The target is a Fido domain-containing protein from the Terrabacteria group.

Target sequence: MSVRYLGLADYVAIAVEVTGLDAETVMRAPNLGLADSALHAPAGIFDETEFYPDFVDKAAVLVVRLAKNHPLPDGNKRAAWVALRLFVEINVGAWSRRRPLMMRSGLCSLSPQASGARPRWRNGFAIS

Starting nanobody sequence: QLQLVETGGGLVKPGGSLRLSCVVSGFIFRLAYLAWVRQAPGKELEWVSSISVFSGITYYEDSVKGRFTISTDNAKNTLYLQMSSLKPEDTAVYYCAKENFGLFYVDEDHWGQGTQVTVSS

Backbone model:
């Protein structure tokens, strides 16, 4: 029944991760108010009636507005996708199954071993 | 910049308990998707458990369900694995990892250096 919504602080954190800009720079983005508006849209009501009563419609308006209204100088599609994932996770559970990291990391580790080639990974530090 | 450091491994008898810790930095912890993986001698990496820090949703490999608990302390940027009812087959080097997934338009997976857990009589 009670839907949990993302706030502007969540979006700023997403934007920092997506763009590499620091939080101060993101907070000064001239169109950041468009993100705030997009984040509130899913909870929109009029006369005690929700504009978007179905969760799918809430998720759609969130992601479309974040992607199309250009609140960031760059990375708007990526930030919108991340926001959608988090929104889904806090309301309906896992966006992906428990094994996606393991499958990707394991495939990288297993592929070289299965083919006889050397593993291609780094021990917790960034790789190219 | 990105760092993950595991501690808490050791030698324990079967049926015993250990708590592993992983202190992390270089990314926004509260948005992270973190995992414990392990590698036993002569075996491939095995995923153990994952947590979405933002949502609190946890995931477990079938063989550890009911025995292991993944958790976080967001104030300390720390991931935990509480292990109980340990068995000799849990013997492995345990790594924490940041998943390259979701928020994770991070270009690469990142791993710590590991901590040895040995379960032996």
């Amino acid at each position: 029944m009670s839907v949990r919504y993302l706030g502007l602080a969540d979006y700023v954190a997403i934007a920092v991760e997506v763009t590499g800009l620091d939080a101060e720079t993101v907070m000064r983005a001239p169109n950041l108010g468009l993100a705030d508006s997009a984040l509130h849209a899913p909870a929109g009501i009029f006369d005690e009636t929700e504009f978007y009563p179905d969760f799918v419609d809430k998720a759609a308006v969130l992601v479309v507005r974040l992607a199309k209204n250009h609140p960031l100088p760059d990375g708007n599609k990526r930030a919108a996708w991340v926001a959608l994932r988090l929104f889904v996770e806090i309301n309906v559970g896992a966006w992906s199954r428990r094994r996606p990291l393991m499958m990707r990391s394991g495939l990288c580790s297993l592929s070289p071993q299965a083919s006889g080639a050397r593993p291609r990974w780094r021990n917790g530090f960034a790789i190219s | 910049q990105l760092q993950l450091v595991e501690t808490g491994g050791g030698l324990v008898k079967p049926g015993g308990s250990l708590r592993l810790s992983c202190v992390v930095s270089g990314f926004i912890f509260r948005l992270a998707y973190l995992a414990w993986v392990r590698q036993a001698p002569g075996k491939e990496l095995e995923w153990v458990s994952s947590i979405s820090v933002f949502s609190g949703i946890t995931y477990y490999e079938d063989s550890v369900k009911g025995r292991f608990t993944i958790s976080t302390d967001n104030a300390k940027n720390t991931l935990y694995l509480q292990m109980s009812s340990l068995k000799p087959e849990d013997t492995a080097v345990y790594y924490c990892a940041k998943e390259n997934f979701g928020l994770f338009y991070v270009d690469e997976d990142h791993w710590g250096q590991g901590t040895q857990v040995t379960v032996s009589s």

All structures, and every effect of a change on binding, are computed rather than measured.

What does F54→V do in the binder's CDR2, where the phenylalanine rests against the target's L6, D10, L86 and I90? Predicted binding is far weaker than for the starting design, which remains the running best. The variant cannot be placed reliably on the target. Valine is probably too short to fill this largely hydrophobic patch.

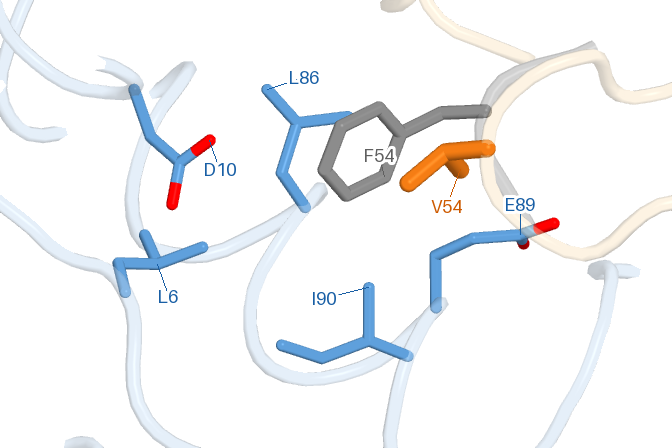
F54→V, with the old side chain in gray, the new one in orange and target residues L6, D10, L86, E89 and I90 in blue. Each close-up shows one of several predicted models, with close polar atoms joined by dashes; the text goes by what most predictions agree on, which may be fewer bonds.

How does the longer side chain of F54→K fare at the same patch? The predicted loss is large, and no dependable binding geometry emerges. Lysine has reach, but it would likely put a charge among the target's leucines and isoleucine.

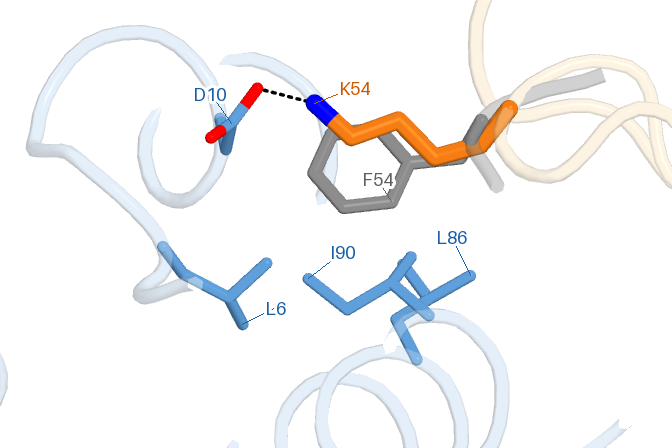
F54→K beside target residues L6, D10, L86 and I90.

What follows from S52→F, which replaces a CDR2 serine that hydrogen-bonds to the target's E89? Predicted affinity is much lower, and the binder's position becomes uncertain. Phenylalanine has no hydroxyl to offer the carboxylate, and its ring may also crowd the site.

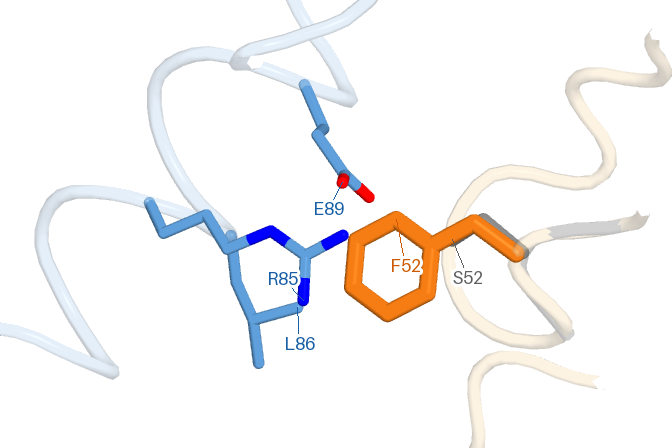
S52→F overlaid on the earlier pose, near target residues R85, L86 and E89.

In CDR1, I28 lies against the target's A13, V16 and E17, and its backbone hydrogen-bonds to E17. What is the effect of I28→L? Predicted binding is weaker, with no trustworthy model of the new contacts. The two residues match in size, so the fit to this helix may depend on where the side chain branches.

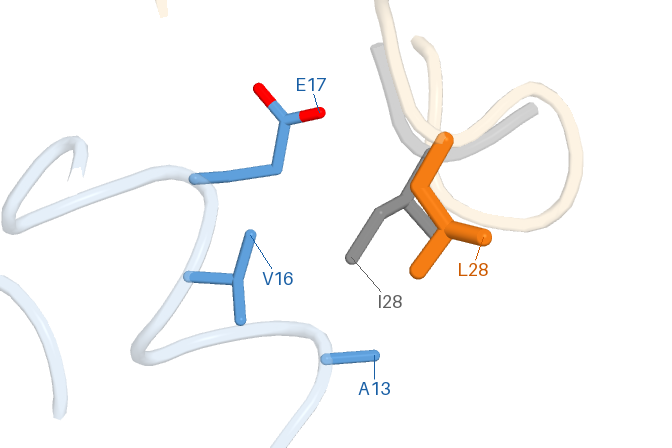
I28→L beside target residues A13, V16 and E17.

What happens when F54→I puts isoleucine in place of the ring that meets the target's L6, D10, L86 and I90? There is a large predicted loss, and the complex is poorly defined. Together with valine and lysine, this suggests that the patch needs the broad, flat surface of the ring, which neither length nor hydrophobicity alone supplies.

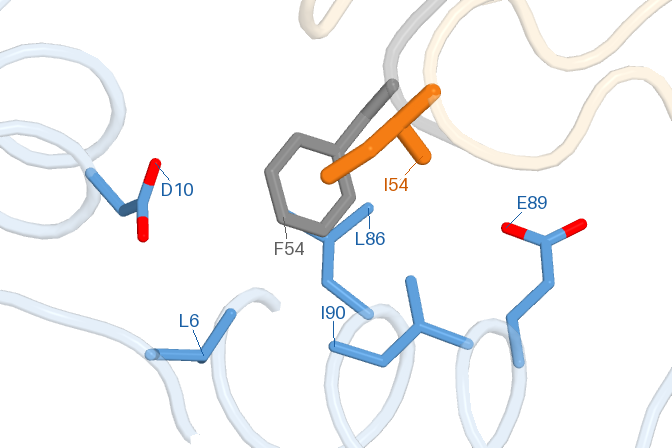
F54→I among target residues L6, D10, L86, E89 and I90.

The binder's S55, also in CDR2, hydrogen-bonds to the target's E89 and touches both E89 and I90. How does S55→R compare? Its predicted affinity is far lower, and it has no clear placement. Arginine could in principle pair with glutamate, but it may be too bulky this close to the target's helix.

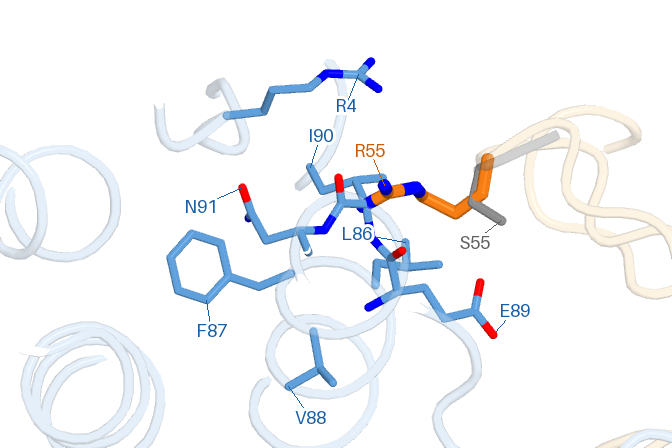
S55→R overlaid on the earlier pose, near target residues including R4, L86, E89 and I90.

What comes of R30→E in CDR1, where arginine forms a salt bridge with the target's D10 and a hydrogen bond to the backbone of A9? Binding is predicted to be much weaker. No reliable arrangement is found, but the likely cause is that reversing the charge turns attraction to D10 into repulsion.

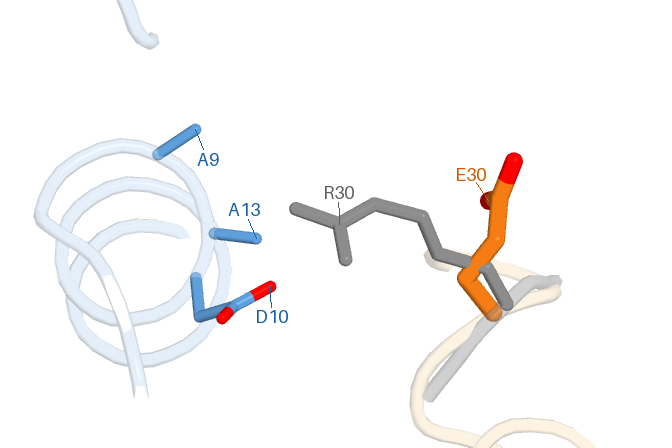
R30→E overlaid on the earlier pose, with target residues A9, D10 and A13.

What does E108→D do to the design, given that this CDR3 glutamate has no consistent contact with the target? Predicted affinity is about the same, and the change is not kept. The binder shifts, but aspartate finds no lasting partner either, which may be why the shorter chain matters little.

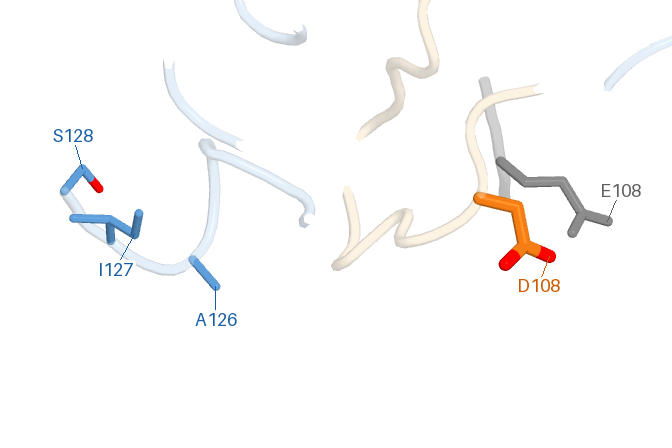
E108→D with target residues A126, I127 and S128.

How does R30→K turn out, with lysine replacing the arginine that engages the target's A9 and D10? Predicted binding is essentially unchanged, so the starting design stays the running best. In a shifted pose, lysine keeps the salt bridge with D10 but lacks the hydrogen bond to A9. The positive charge therefore seems to be the more important feature.

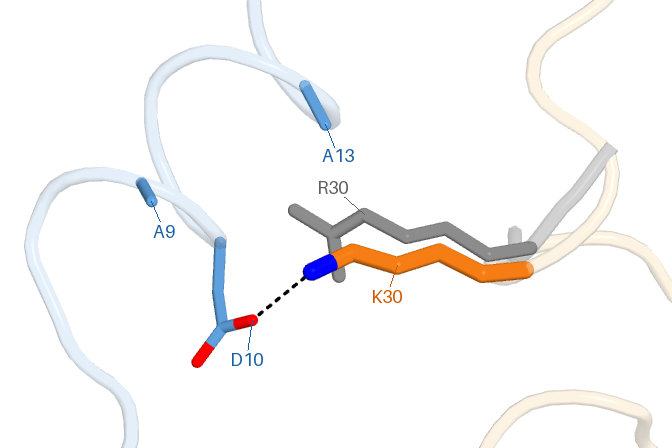
R30→K beside target residues A9, D10 and A13.

The binder's K98, at the base of CDR3, makes no regular contact with the target. What does K98→I bring? It brings a large predicted loss and no well-defined complex. Contacts do not explain this, though lysine may help hold the loop in shape.

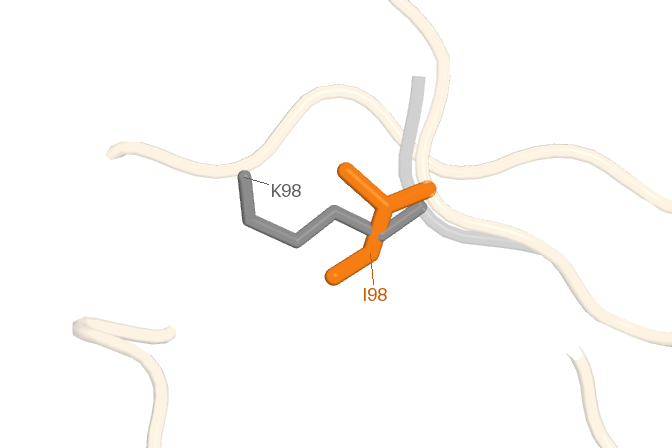
K98→I overlaid on the earlier pose, with no target residue close enough to draw.

What about H110→Y, at another CDR3 position with no persistent target contact? Predicted affinity holds roughly level, and histidine is retained. The pose moves, but tyrosine also stays unengaged, so its larger ring apparently adds little.

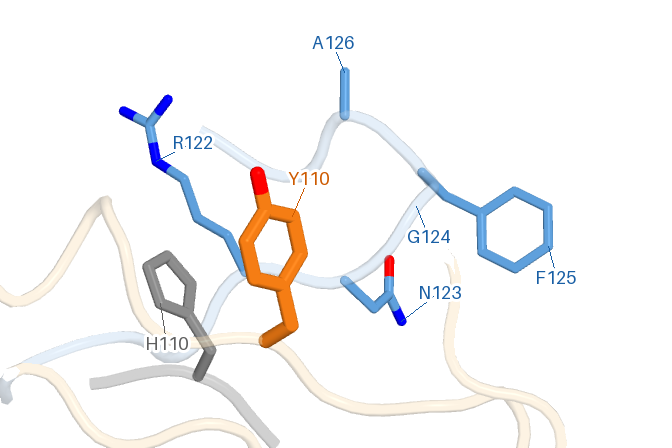
H110→Y with target residues R122 through A126.

What happens when A35→M lengthens a CDR1 side chain that has no stable contact with the target? The predicted gain is large, and this variant becomes the running best. Methionine makes no stable contact of its own, but the binder shifts and its E99 gains a salt bridge with the target's R85. The benefit may be indirect, with methionine supporting a different seating of CDR3.

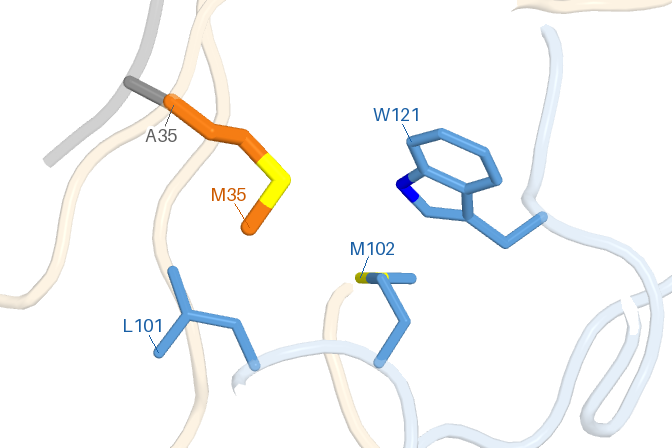
A35→M near target residues L101, M102 and W121.

With M35 in place, the binder's E108 still lacks a regular partner on the target. How does E108→F fare? Predicted binding is weaker than for the running best. The ring reaches the target's M103 in a shifted pose, but that contact perhaps fails to repay the movement or the loss of a charge that aspartate had preserved.

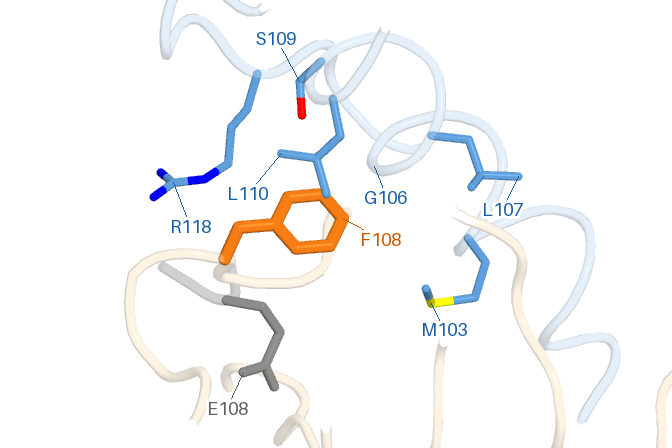
E108→F, with the old binder overlaid on the new pose, near target residues including M103, L110 and R118.

The binder's H110 now just grazes the target's R118. What does H110→F do? Predicted affinity is lower, and the change is dropped. Phenylalanine holds no contact, although the binder moves so that its M35 meets the target's P100 and its W47 meets M103. These contacts do not account for the loss. A polar group, which histidine and tyrosine share, may help, but tyrosine was tried on a different background.

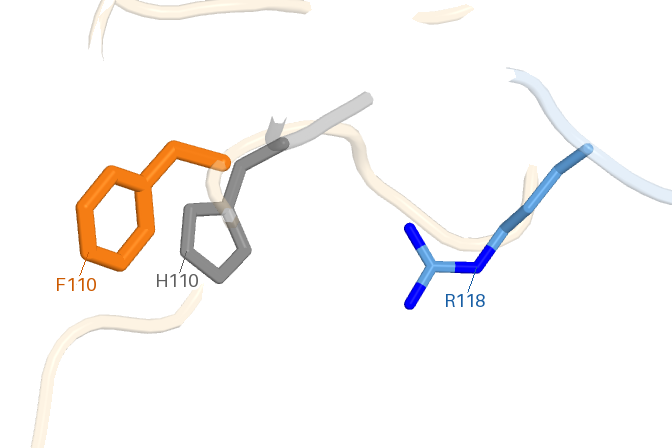
H110→F beside target residue R118.

What results from E99→D, which shortens the CDR3 side chain paired with the target's R85? The round ends in a predicted loss, so glutamate stays. The pose shifts and the salt bridge disappears. Aspartate carries the same charge but, being one carbon shorter, probably cannot reach.

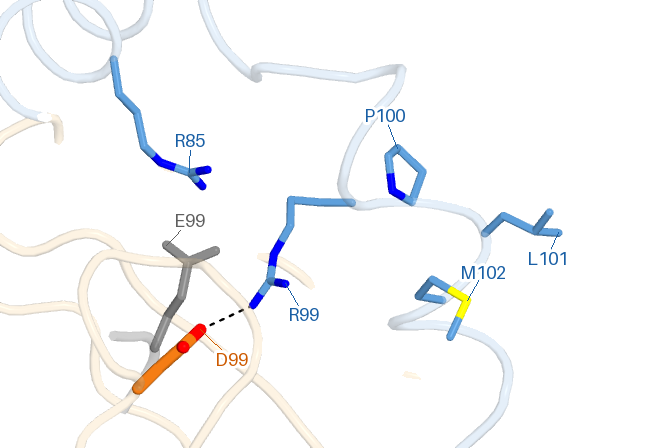
E99→D with target residues R85 and R99 through M102.

In the running best, F101 of CDR3 sits against the target's E17 and V82. How does F101→L compare? Predicted binding is stronger, and L101 joins M35 in a new running best. Leucine keeps both contacts and adds a backbone hydrogen bond to the target's R78, while the binder's L45 and W111 lose touch with the target's W121. The smaller side chain may let the loop settle closer as the pose adjusts.

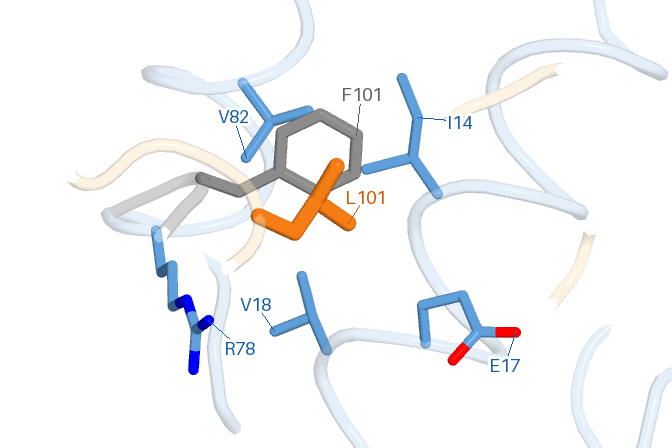
F101→L among target residues I14, E17, V18, R78 and V82.

What is the effect of S55→F, where the serine now rests against the target's E89? Predicted affinity is far lower than for the running best. Phenylalanine contacts the target's L86 and I90, but the binder adopts a different pose. As with arginine, the likely trouble is that the earlier arrangement leaves room only for a small residue.

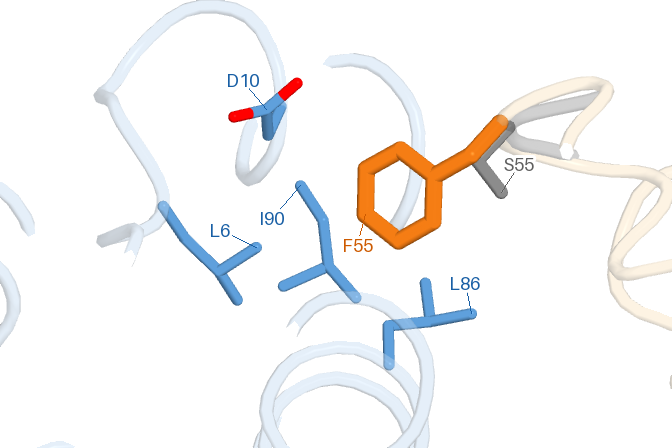
S55→F, with the old binder overlaid on the new pose, near target residues L6, D10, L86 and I90.

What does R30→Y do in place of the arginine that bonds to the target's D10 and the backbone of A9? Predicted binding is weaker, and arginine stays. Tyrosine hydrogen-bonds to D10 and leans on A13. As the pose shifts, the binder's Y33 engages the target's R85 and L86, but its F27 leaves E17 and its L103 loses a backbone hydrogen bond to R85. Read alongside lysine and glutamate, this points to a preference for positive charge.

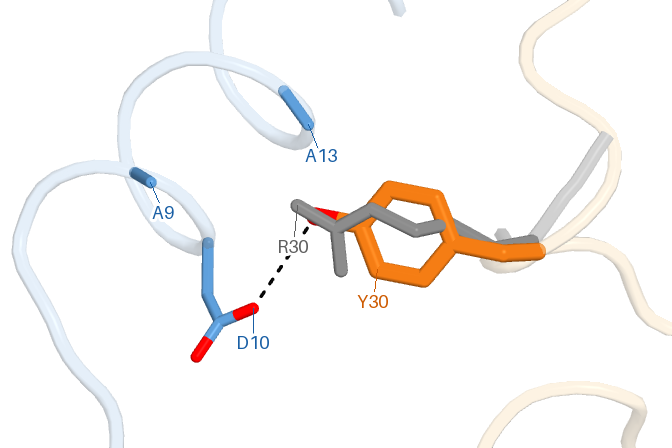
R30→Y beside target residues A9, D10 and A13.

The best design overall carries A35→M and F101→L. Its interface is modelled with confidence, and its predicted affinity is far higher than that of the starting design.

Final sequence: QLQLVETGGGLVKPGGSLRLSCVVSGFIFRLAYLMWVRQAPGKELEWVSSISVFSGITYYEDSVKGRFTISTDNAKNTLYLQMSSLKPEDTAVYYCAKENLGLFYVDEDHWGQGTQVTVSS

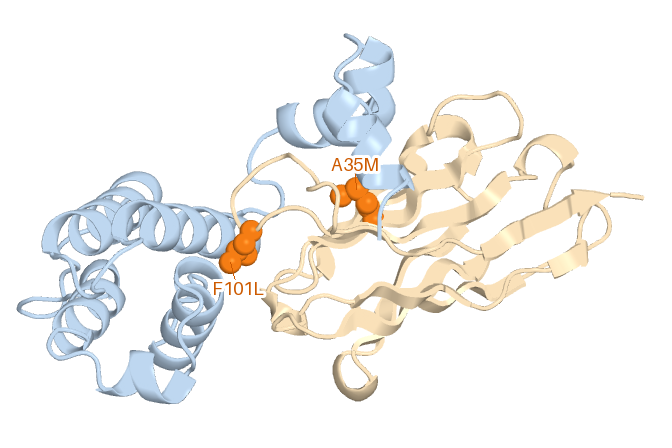
The final complex, with the target in pale blue, the binder in pale orange and the side chains that differ from the start as orange spheres.

For this target, the predictions favor a CDR1 with isoleucine at 28 against the target's A13, V16 and E17, and arginine or lysine at 30 opposite D10. They prefer methionine to alanine at binder position 35, which touches the target's L110 in the final model. In CDR2 they favor phenylalanine at 54 for the target's L6, L86 and I90, flanked by small serines at 52 and 55 next to E89. In CDR3 they favor glutamate at 99, long enough to reach the target's R85, and leucine at 101 against E17 and V82. An acidic residue suits binder position 108, where glutamate ends up paired with the target's R120.

The predictions argue against bulk at binder positions 52 and 55, a non-aromatic residue at 54, loss of the positive charge at 30, and phenylalanine at 108 or 110. They also favor keeping the binder's K98, even though it makes no regular contact with the target.